Q: The target is a bacterial MerR family transcriptional regulator: MTTKRLEQIMMRLPGLNLPERSEYVAWAQLVELTSIEPAQVAELVDLGWITPARTGASEYLFRLRDVYRIHKLMRLVKDLDISFGGGSIIVDLLERIEELEKEIVELRRLV

The starting design is an antibody Fv, numbered sequentially along each chain: VH: QVQLVQSGAEVKKPGASVKVSCKAFGYIFLIHRIHWVRQAPGQGLEWVGWIIAFKGKTNYAQKFQGRVTMTRDTSISTAYMELSRLRSDDTAVYYCARLDIDYDALDIWGQGTMVTVSS VL: DIQMTQSPSSVSASVGDRVTIACRASESILIYLNWYQQRPGKAPQLLIYAASNLLSGVPSRFSGSGSGTDFTLTINSLQPEDFATYYCQQGYDDRVTFGGGTKLEIK

The two are predicted to dock like this:
């Protein structure tokens, strides 16, 4: 029903500035893996939190990285009983912490 | 370093209670579930339950409902499991384990706490 | 609760062998199946999450596959340190369940 409002996208790789490597999934796989609803995906797109790829055939593809981020978000909202918006901020902060921890490990190897 | 450190071995008589502690280090205690899993000598893994540190929400295996209580003290990043009305078949190693929010899997385990129930 | 049936319960193999361990769920758990290794006297260790993803640091001779109800752990070219007990665990439901375990012994 609401899935008719979501179109599949095939990712187009523009010229020089695209990431080379990311696995992609279709809408049906995203829903199966995360249980996210169409309205929730629309909210994340409106926030700029994810950017699905759109094909010329009106299909939507999602980066595997974003599937993992959505899964984590859905878990946090459920477990912590918090808003969807609050959960998205927490996911972003956790990613930043992970980046910083990796930098610390690398710096310690140089000592 | 991410780790879980459990309290030491316990010897108890039938009918008593035991409280095992699990102190978390090196990660954000509030947002992760802590699971408790036991293993009787020579047997497989048996899930006891979980607790979420933030609000103390719990979920217990049906077998332990009414006998187990899981709590936490967020000020010292420590989870607790108390099992009451002990029986000889409660003799086991009790593990705590963190459910990793990224993997949705038990990625860090405590060293285990042997609880022996004997008359 | 979702029941996890693991087979075989034990297997004898030699260093260099290929071993396959099966795990079946009583209802679909999608891809939410985890594999653990437990060496004697030690706590379990996560090997594979979400059916097929190796945890960082796990040797590439380990692989997982499956979805829905049927899952497989494969160990290619067994090493001496691989002789241990292996457990599957469903992470789909809030109420966690483990398989009965598969003891891998040296022949």
């Amino acid at each position: 029903m609401t899935t008719k409002r979501l179109e599949q996208i095939m990712m187009r790789l523009p010229g020089l500035n695209l990431p080379e490597r990311s696995e992609y999934v279709a809408w049906a796989q995203l829903v199966e893996l995360t249980s996210i609803e169409p309205a929730q995906v629309a909210e994340l797109v409106d926030l700029g939190w994810i950017t699905p790829a759109r094909t010329g055939a009106s299909e939507y593809l999602f980066r595997l990285r974003d599937v993992y981020r959505i899964h984590k978000l859905m878990r946090l909202v459920k477990d912590l009983d918090i808003s969807f918006g609050g959960g998205s901020i927490i996911v972003d902060l956790l990613e930043r912490i992970e980046e910083l921890e990796k930098e610390i490990v690398e710096l310690r190897r140089l000592v | 370093q991410v780790q879980l450190v459990q309290s030491g071995a316990e010897v108890k008589k039938p009918g008593a209670s035991v409280k095992v502690s699990c102190k978390a280090f090196g990660y954000i205690f509030l947002i992760h579930r802590i699971h408790w899993v036991r293993q009787a000598p020579g047997q497989g893994l048996e899930w006891v339950g979980w607790i979420i540190a933030f609000k103390g929400k719990t979920n217990y295996a049906q077998k332990f409902q009414g006998r187990v209580t899981m709590t936490r003290d967020t000020s010292i990043s420590t989870a607790y499991m108390e099992l009451s009305r002990l029986r000889s078949d409660d003799t086991a190693v009790y593990y705590c384990a963190r459910l990793d929010i990224d993997y949705d899997a038990l990625d860090i385990w405590g060293q285990g706490t042997m609880v022996t129930v004997s008359s | 609760d979702i029941q996890m049936t693991q087979s075989p319960s034990s297997v004898s193999a030699s260093v260099g062998d290929r071993v396959t361990i099966a795990c079946r769920a009583s209802e679909s758990i999608l891809i939410y199946l985890n594999w653990y290794q437990q060496r004697p006297g030690k706590a379990p260790q996560l090997l594979i999450y979400a059916a097929s993803n190796l945890l960082s640091g796990v040797p590439s001779r380990f692989s997982g596959s499956g979805s829905g109800t049927d899952f497989t752990l494969t160990i290619n070219s067994l090493q001496p340190e691989d002789f241990a007990t292996y457990y599957c665990q469903q992470g789909y439901d809030d109420r966690v369940t483990f398989g009965g375990g598969t003891k891998l012994e040296i022949k």

How does it sit?

A: All structures and binding effects here are predictions; no binder was made or assayed. The site is mostly helical. In heavy-chain CDR-H3, I101 lies against target K72, R75 and L76, while D102 and D104 pair with target K72 and R75. The other heavy-chain loops cover target D79 to D81 and L94, and the light chain reaches target E32, L33, H71 and K78.

Q: The first step makes two light-chain edits: N to D at position 53, which grazes target Y68, and D to F at position 94, salt-bridged to target K78. What happens?

A: Predicted affinity is lower, so the start remains the current lead. Light-chain D53 only brushes target T2 and K4, and light-chain F94 finds no lasting partner. The lost salt bridge is a plausible cause.

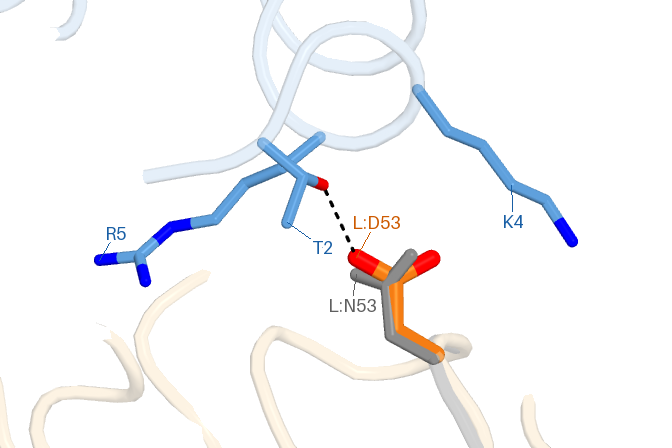
Light-chain N to D at position 53, with the old side chain gray, the new one orange and target T2, K4 and R5 blue. In every panel, a dashed line is a polar contact in that particular model; the text counts only contacts that most of the models share.

Q: What about heavy-chain K to N at position 55, salt-bridged to target D81, with Y to W at position 103, which has no stable contact?

A: The pair brings a predicted gain and becomes the current lead. Heavy-chain N55 hydrogen-bonds to the target D79 backbone, and heavy-chain W103 rests against target Y68. The heavy-chain D102 backbone also bonds to target H71, though heavy-chain I31 leaves target L80. Either edit could be responsible.

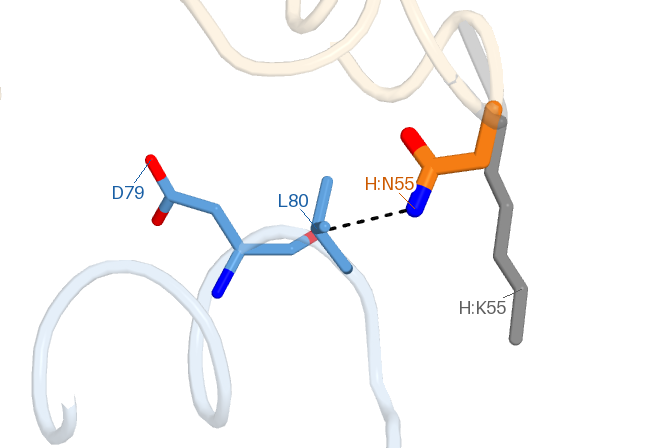
Heavy-chain K to N at position 55, beside target D79 and L80.

Q: Next come heavy-chain R to Q at position 33 and D to W at position 104. The old residues form salt bridges with target D79 and R75, respectively.

A: This is computed to be unfavorable. The pose shifts, with glutamine hydrogen-bonding to target D79 and tryptophan lying against target R75. These neutral contacts probably cannot replace two charge pairs.

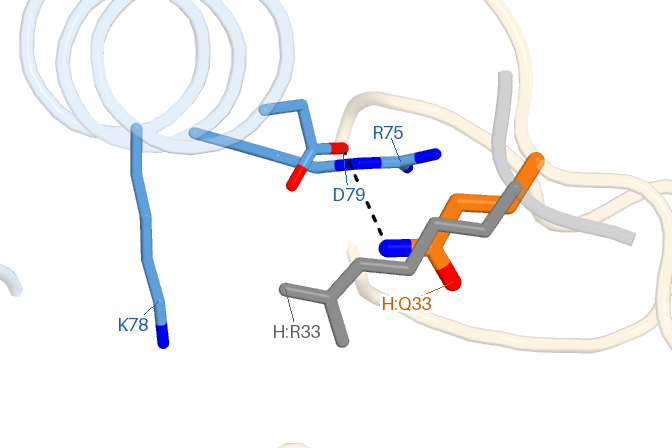
Heavy-chain R to Q at position 33, near target R75, K78 and D79.

Q: And heavy-chain D to E at position 102, which contacts target H71 and K72, with W to F at position 103, against target Y68?

A: It underperforms in silico. In a shifted pose, glutamate keeps the bridge to target K72 but approaches target E98, while phenylalanine makes no lasting contact. Charge repulsion and the smaller ring may both contribute.

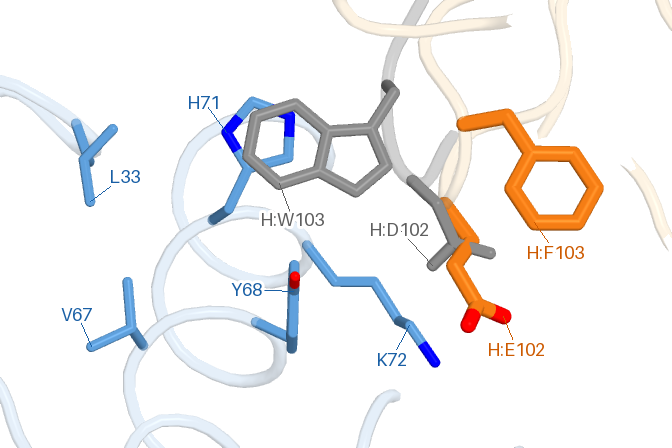
Heavy-chain D to E at position 102 and W to F at position 103, with target Y68, H71 and K72.

Q: The next step combines heavy-chain D to S at position 100 and I to L at position 101 with light-chain N to T at position 53. The aspartate has no stable contact, the isoleucine touches target K72 and R75, and the asparagine grazes target Y68.

A: The predicted gain is large, and all three edits enter the current lead. Heavy-chain L101 sits against target K72 and L76, while the serine stays free and the threonine still grazes target Y68. Heavy-chain W103 now also reaches target L33 and V67, although the backbone bond from heavy-chain D102 is lost. The loop may seat its tryptophan better, but no single edit can take the credit.

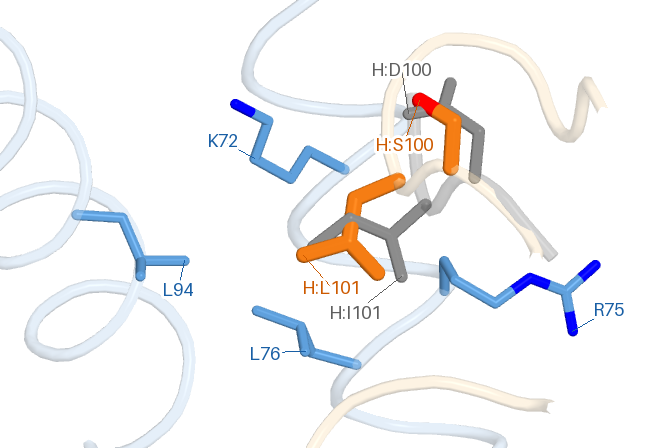
Heavy-chain I to L at position 101 and D to S at position 100, with target K72, R75 and L76.

Q: What of heavy-chain F to L at position 54 and L to I at position 101, plus light-chain I to L at position 31? The old residues touch target L80, K72 with L76, and L18 with L33, respectively.

A: Together they are predicted to be harmful. Both heavy-chain positions keep their partners, but light-chain L31 misses target L18, and heavy-chain W103 loses target L33, V67 and Y68. Small shape changes seem able to unseat the tryptophan.

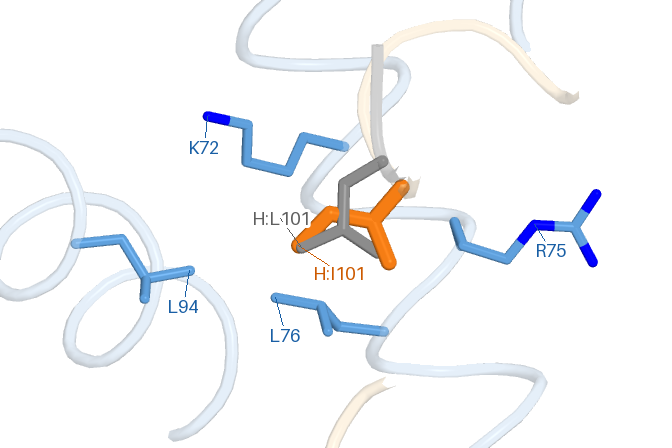
Heavy-chain L to I at position 101, among target K72, R75 and L76.

Q: Heavy-chain W103 touches target L33, V67, Y68 and H71. What follows from W to Y at position 103, with light-chain S to I at position 52, which lacks a stable contact?

A: A predicted loss. The pose shifts, the tyrosine merely brushes target H71, and the isoleucine finds no partner. Light-chain Y32 also loses target H71. Tyrosine is probably too small to span this patch.

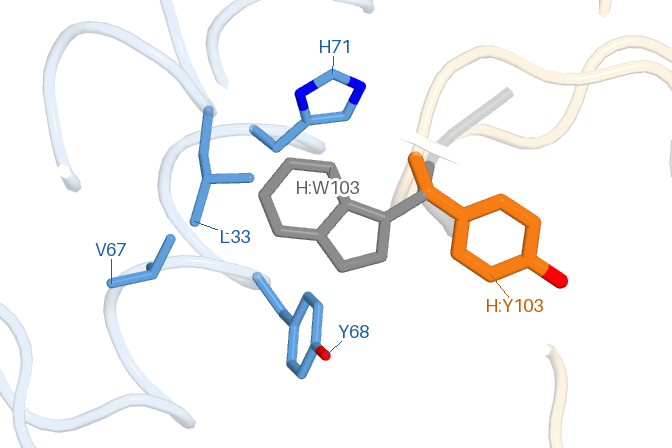
Heavy-chain W to Y at position 103, facing target L33, V67, Y68 and H71.

Q: Now take heavy-chain R to W at position 33, paired with target D79. With it come light-chain I to L at position 31, against target L18 and L33, and T to R at position 53, grazing target Y68.

A: Predicted affinity is much lower, and the antibody docks differently. The new tryptophan touches target D79, the leucine moves to target Y68, and the arginine has no steady partner. Losing the salt bridge may remove an anchor.

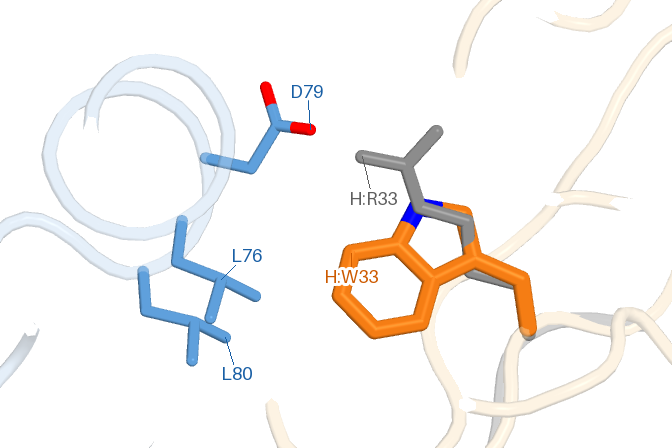
Heavy-chain R to W at position 33, near target L76, D79 and L80.

Q: How about heavy-chain D to W at position 102, bridged to target K72, and light-chain Y to W at position 32, hydrogen-bonded to target H71 and the L33 backbone?

A: That step is computed to be strongly unfavorable. Heavy-chain W102 meets target Y68 and K72, and light-chain W32 meets target L33 and H71, but the polar bonds disappear. Heavy-chain W103 loses most of its patch, perhaps through crowding.

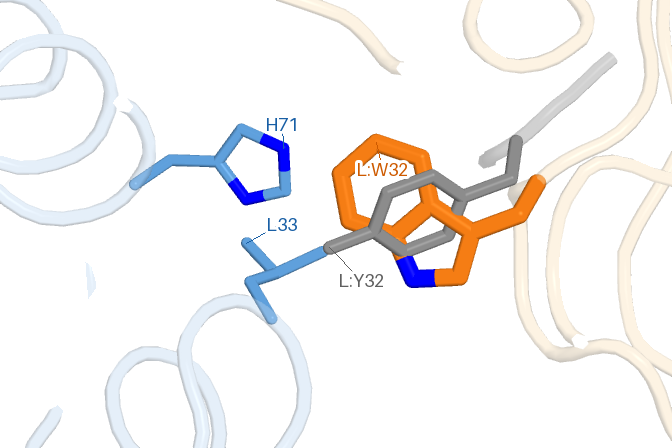
Light-chain Y to W at position 32, beside target L33 and H71.

Q: And heavy-chain I to A at position 52, against target D79, with L to Y at position 99, against target R75?

A: The predicted loss is large. Alanine scarcely reaches target D79, while tyrosine stays on target R75. The pose shifts, breaking the heavy-chain N55 hydrogen bond and parting heavy-chain W103 from target L33. Less bulk in one place and more in another may tilt the interface.

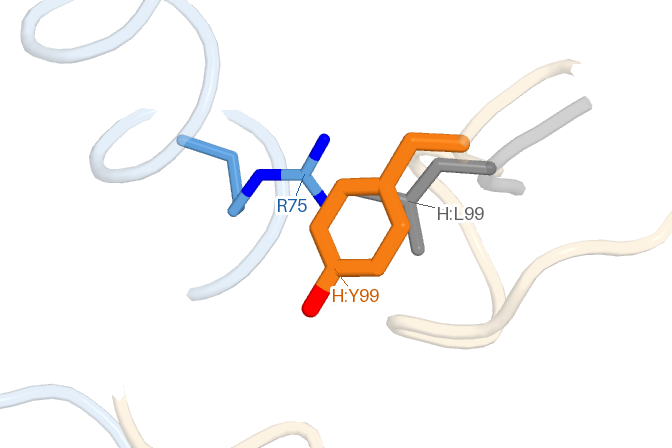
Heavy-chain L to Y at position 99, beside target R75.

Q: Next are heavy-chain R to Y at position 33, paired with target D79, and W to Y at position 103, on the target Y68 patch, plus light-chain S to N at position 52, which has no partner.

A: This underperforms badly in silico. In a different pose, heavy-chain Y33 and Y103 hydrogen-bond to target D79 and E101, respectively, and the asparagine remains free. Those bonds apparently cannot repay the lost salt bridge and tryptophan packing.

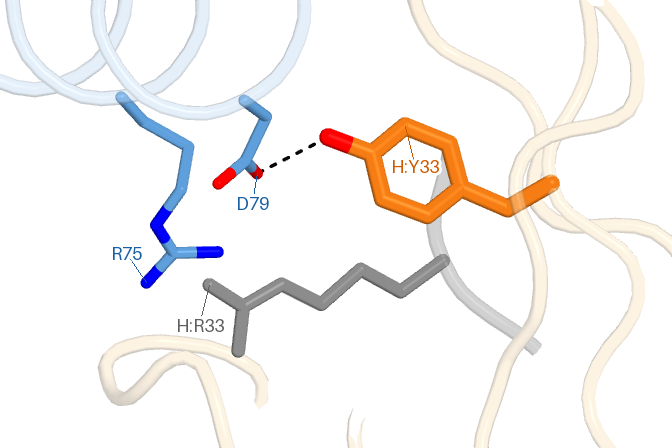
Heavy-chain R to Y at position 33, with target R75 and D79.

Q: What if heavy-chain W to Y at position 103, on that same patch, accompanies I to T at position 52, against target D79?

A: Predicted affinity falls sharply. Threonine still touches target D79, but the pose shifts, the new tyrosine only skims target H71, and light-chain Y32 lets go of it. This echo of an earlier step suggests that the tryptophan helps position the light chain.

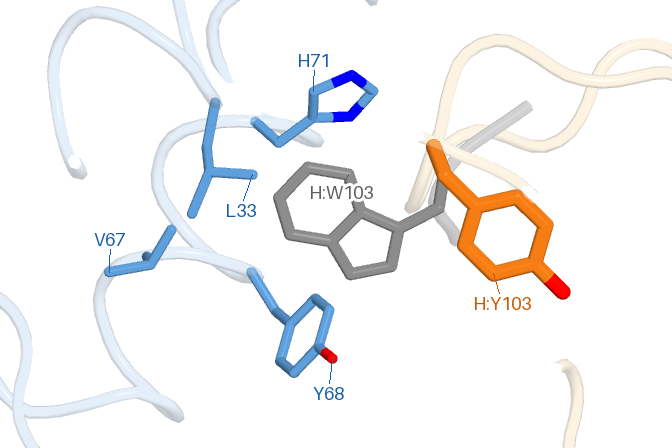
Heavy-chain W to Y at position 103, near target L33, V67, Y68 and H71.

Q: Consider heavy-chain F to Y at position 54 and W to N at position 103, with light-chain Y to F at position 32. These sit on target L80, the Y68 patch, and L33 with H71, respectively.

A: The combination is predicted to be harmful. The pose shifts; tyrosine keeps target L80, asparagine holds nothing steadily, and phenylalanine touches target L33 without hydrogen bonds. The missing indole ring and light-chain hydroxyl are both suspects.

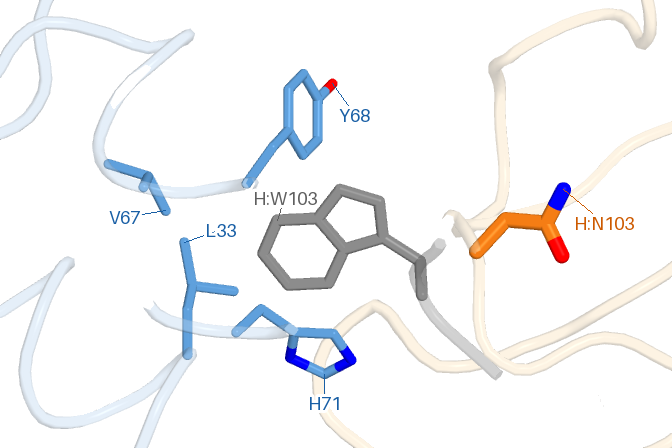
Heavy-chain W to N at position 103, with target L33, V67, Y68 and H71.

Q: What about heavy-chain I to V at position 52 and F to L at position 54, on target D79 and L80, with light-chain Y to K at position 32, bonded to target L33 and H71?

A: This is predicted to be harmless but no improvement, so the current lead stays. Valine and leucine keep their partners. Lysine loses target H71 but retains the bond to the target L33 backbone. Heavy-chain K57 adds bonds to the target K78 and D79 backbones, which may compensate.

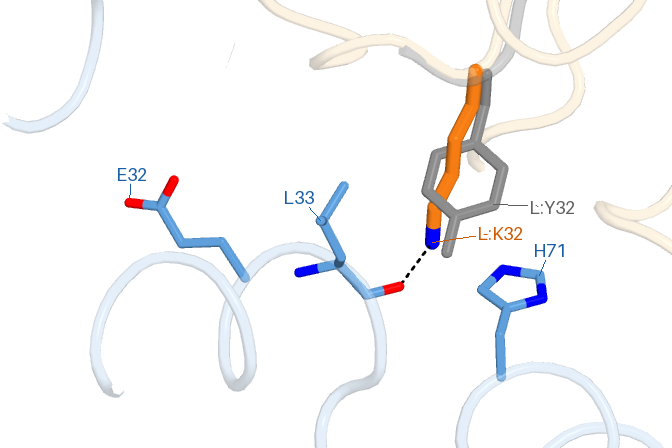
Light-chain Y to K at position 32, near target E32, L33 and H71.

Q: Suppose heavy-chain I to V at position 52, on target D79, instead joins D to I at position 104, bridged to target R75, and light-chain Y to W at position 32, bonded to target L33 and H71?

A: A large predicted loss follows. Valine keeps its contact, isoleucine only brushes target H71 and R75, and the new tryptophan packs without hydrogen bonds. Heavy-chain W103 loses target L33 and V67. Lost polar bonds and disturbed packing probably add up.

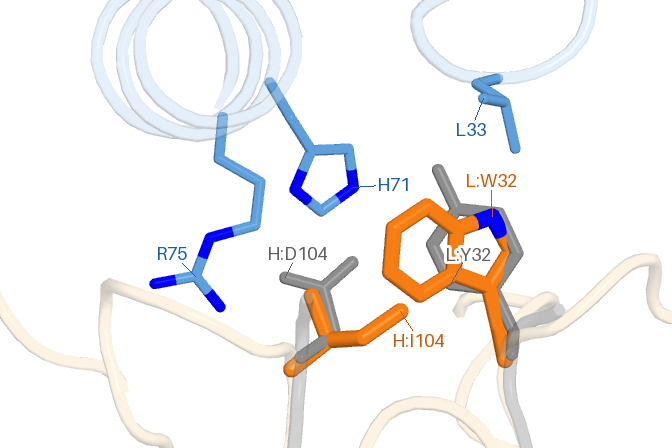
Light-chain Y to W at position 32 and heavy-chain D to I at position 104, with target L33, H71 and R75.

Q: And heavy-chain L to S at position 99, L to R at position 101 and W to H at position 103? They cover target R75, K72 with L76, and the Y68 patch, respectively.

A: These are computed to be very unfavorable. The pose shifts, serine and histidine lack stable contacts, and arginine lies against target L94. Stripping so much hydrophobic surface from the loop is the likely cause.

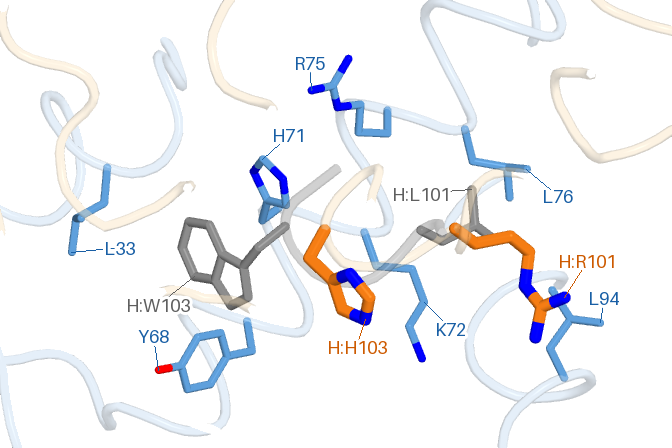
Heavy-chain L to R at position 101 and W to H at position 103, with target Y68, K72, L76 and L94.

Q: Which design comes out best?

A: The lead from the fifth step, with far higher predicted affinity than the start. It carries heavy-chain N55, S100, L101 and W103, and light-chain T53: VH: QVQLVQSGAEVKKPGASVKVSCKAFGYIFLIHRIHWVRQAPGQGLEWVGWIIAFNGKTNYAQKFQGRVTMTRDTSISTAYMELSRLRSDDTAVYYCARLSLDWDALDIWGQGTMVTVSS VL: DIQMTQSPSSVSASVGDRVTIACRASESILIYLNWYQQRPGKAPQLLIYAASTLLSGVPSRFSGSGSGTDFTLTINSLQPEDFATYYCQQGYDDRVTFGGGTKLEIK

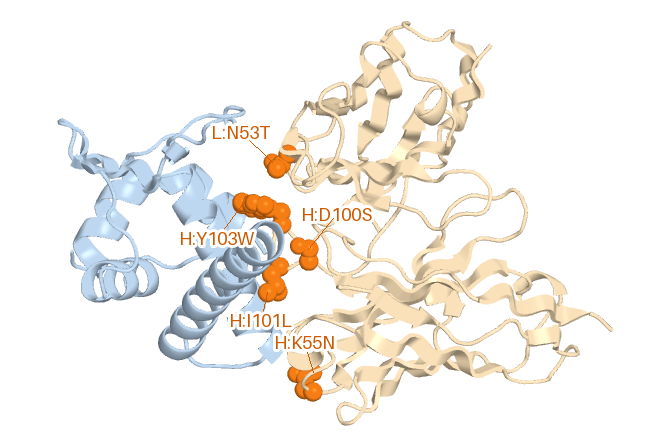
The final complex, with the target pale blue, the binder pale orange and side chains that differ from the start as orange spheres.

Q: What does this target want from a binder?

A: The predictions favor tryptophan at heavy-chain 103, spanning target L33, V67, Y68 and H71, with leucines at heavy-chain 99 and 101 along target K72, R75 and L76. They also favor complementary charges: heavy-chain R33, D102 and D104 opposite target D79, K72 and R75, and light-chain D94 opposite target K78. Hydrophobic side chains suit heavy-chain 52 and 54, while hydrogen-bond donors at heavy-chain 55 and light-chain 32 engage the target backbone.

They disfavor smaller residues at heavy-chain 103, tryptophan at light-chain 32, and trading those charge pairs for neutral bulk. Because every step combines edits, each single-position preference remains an inference.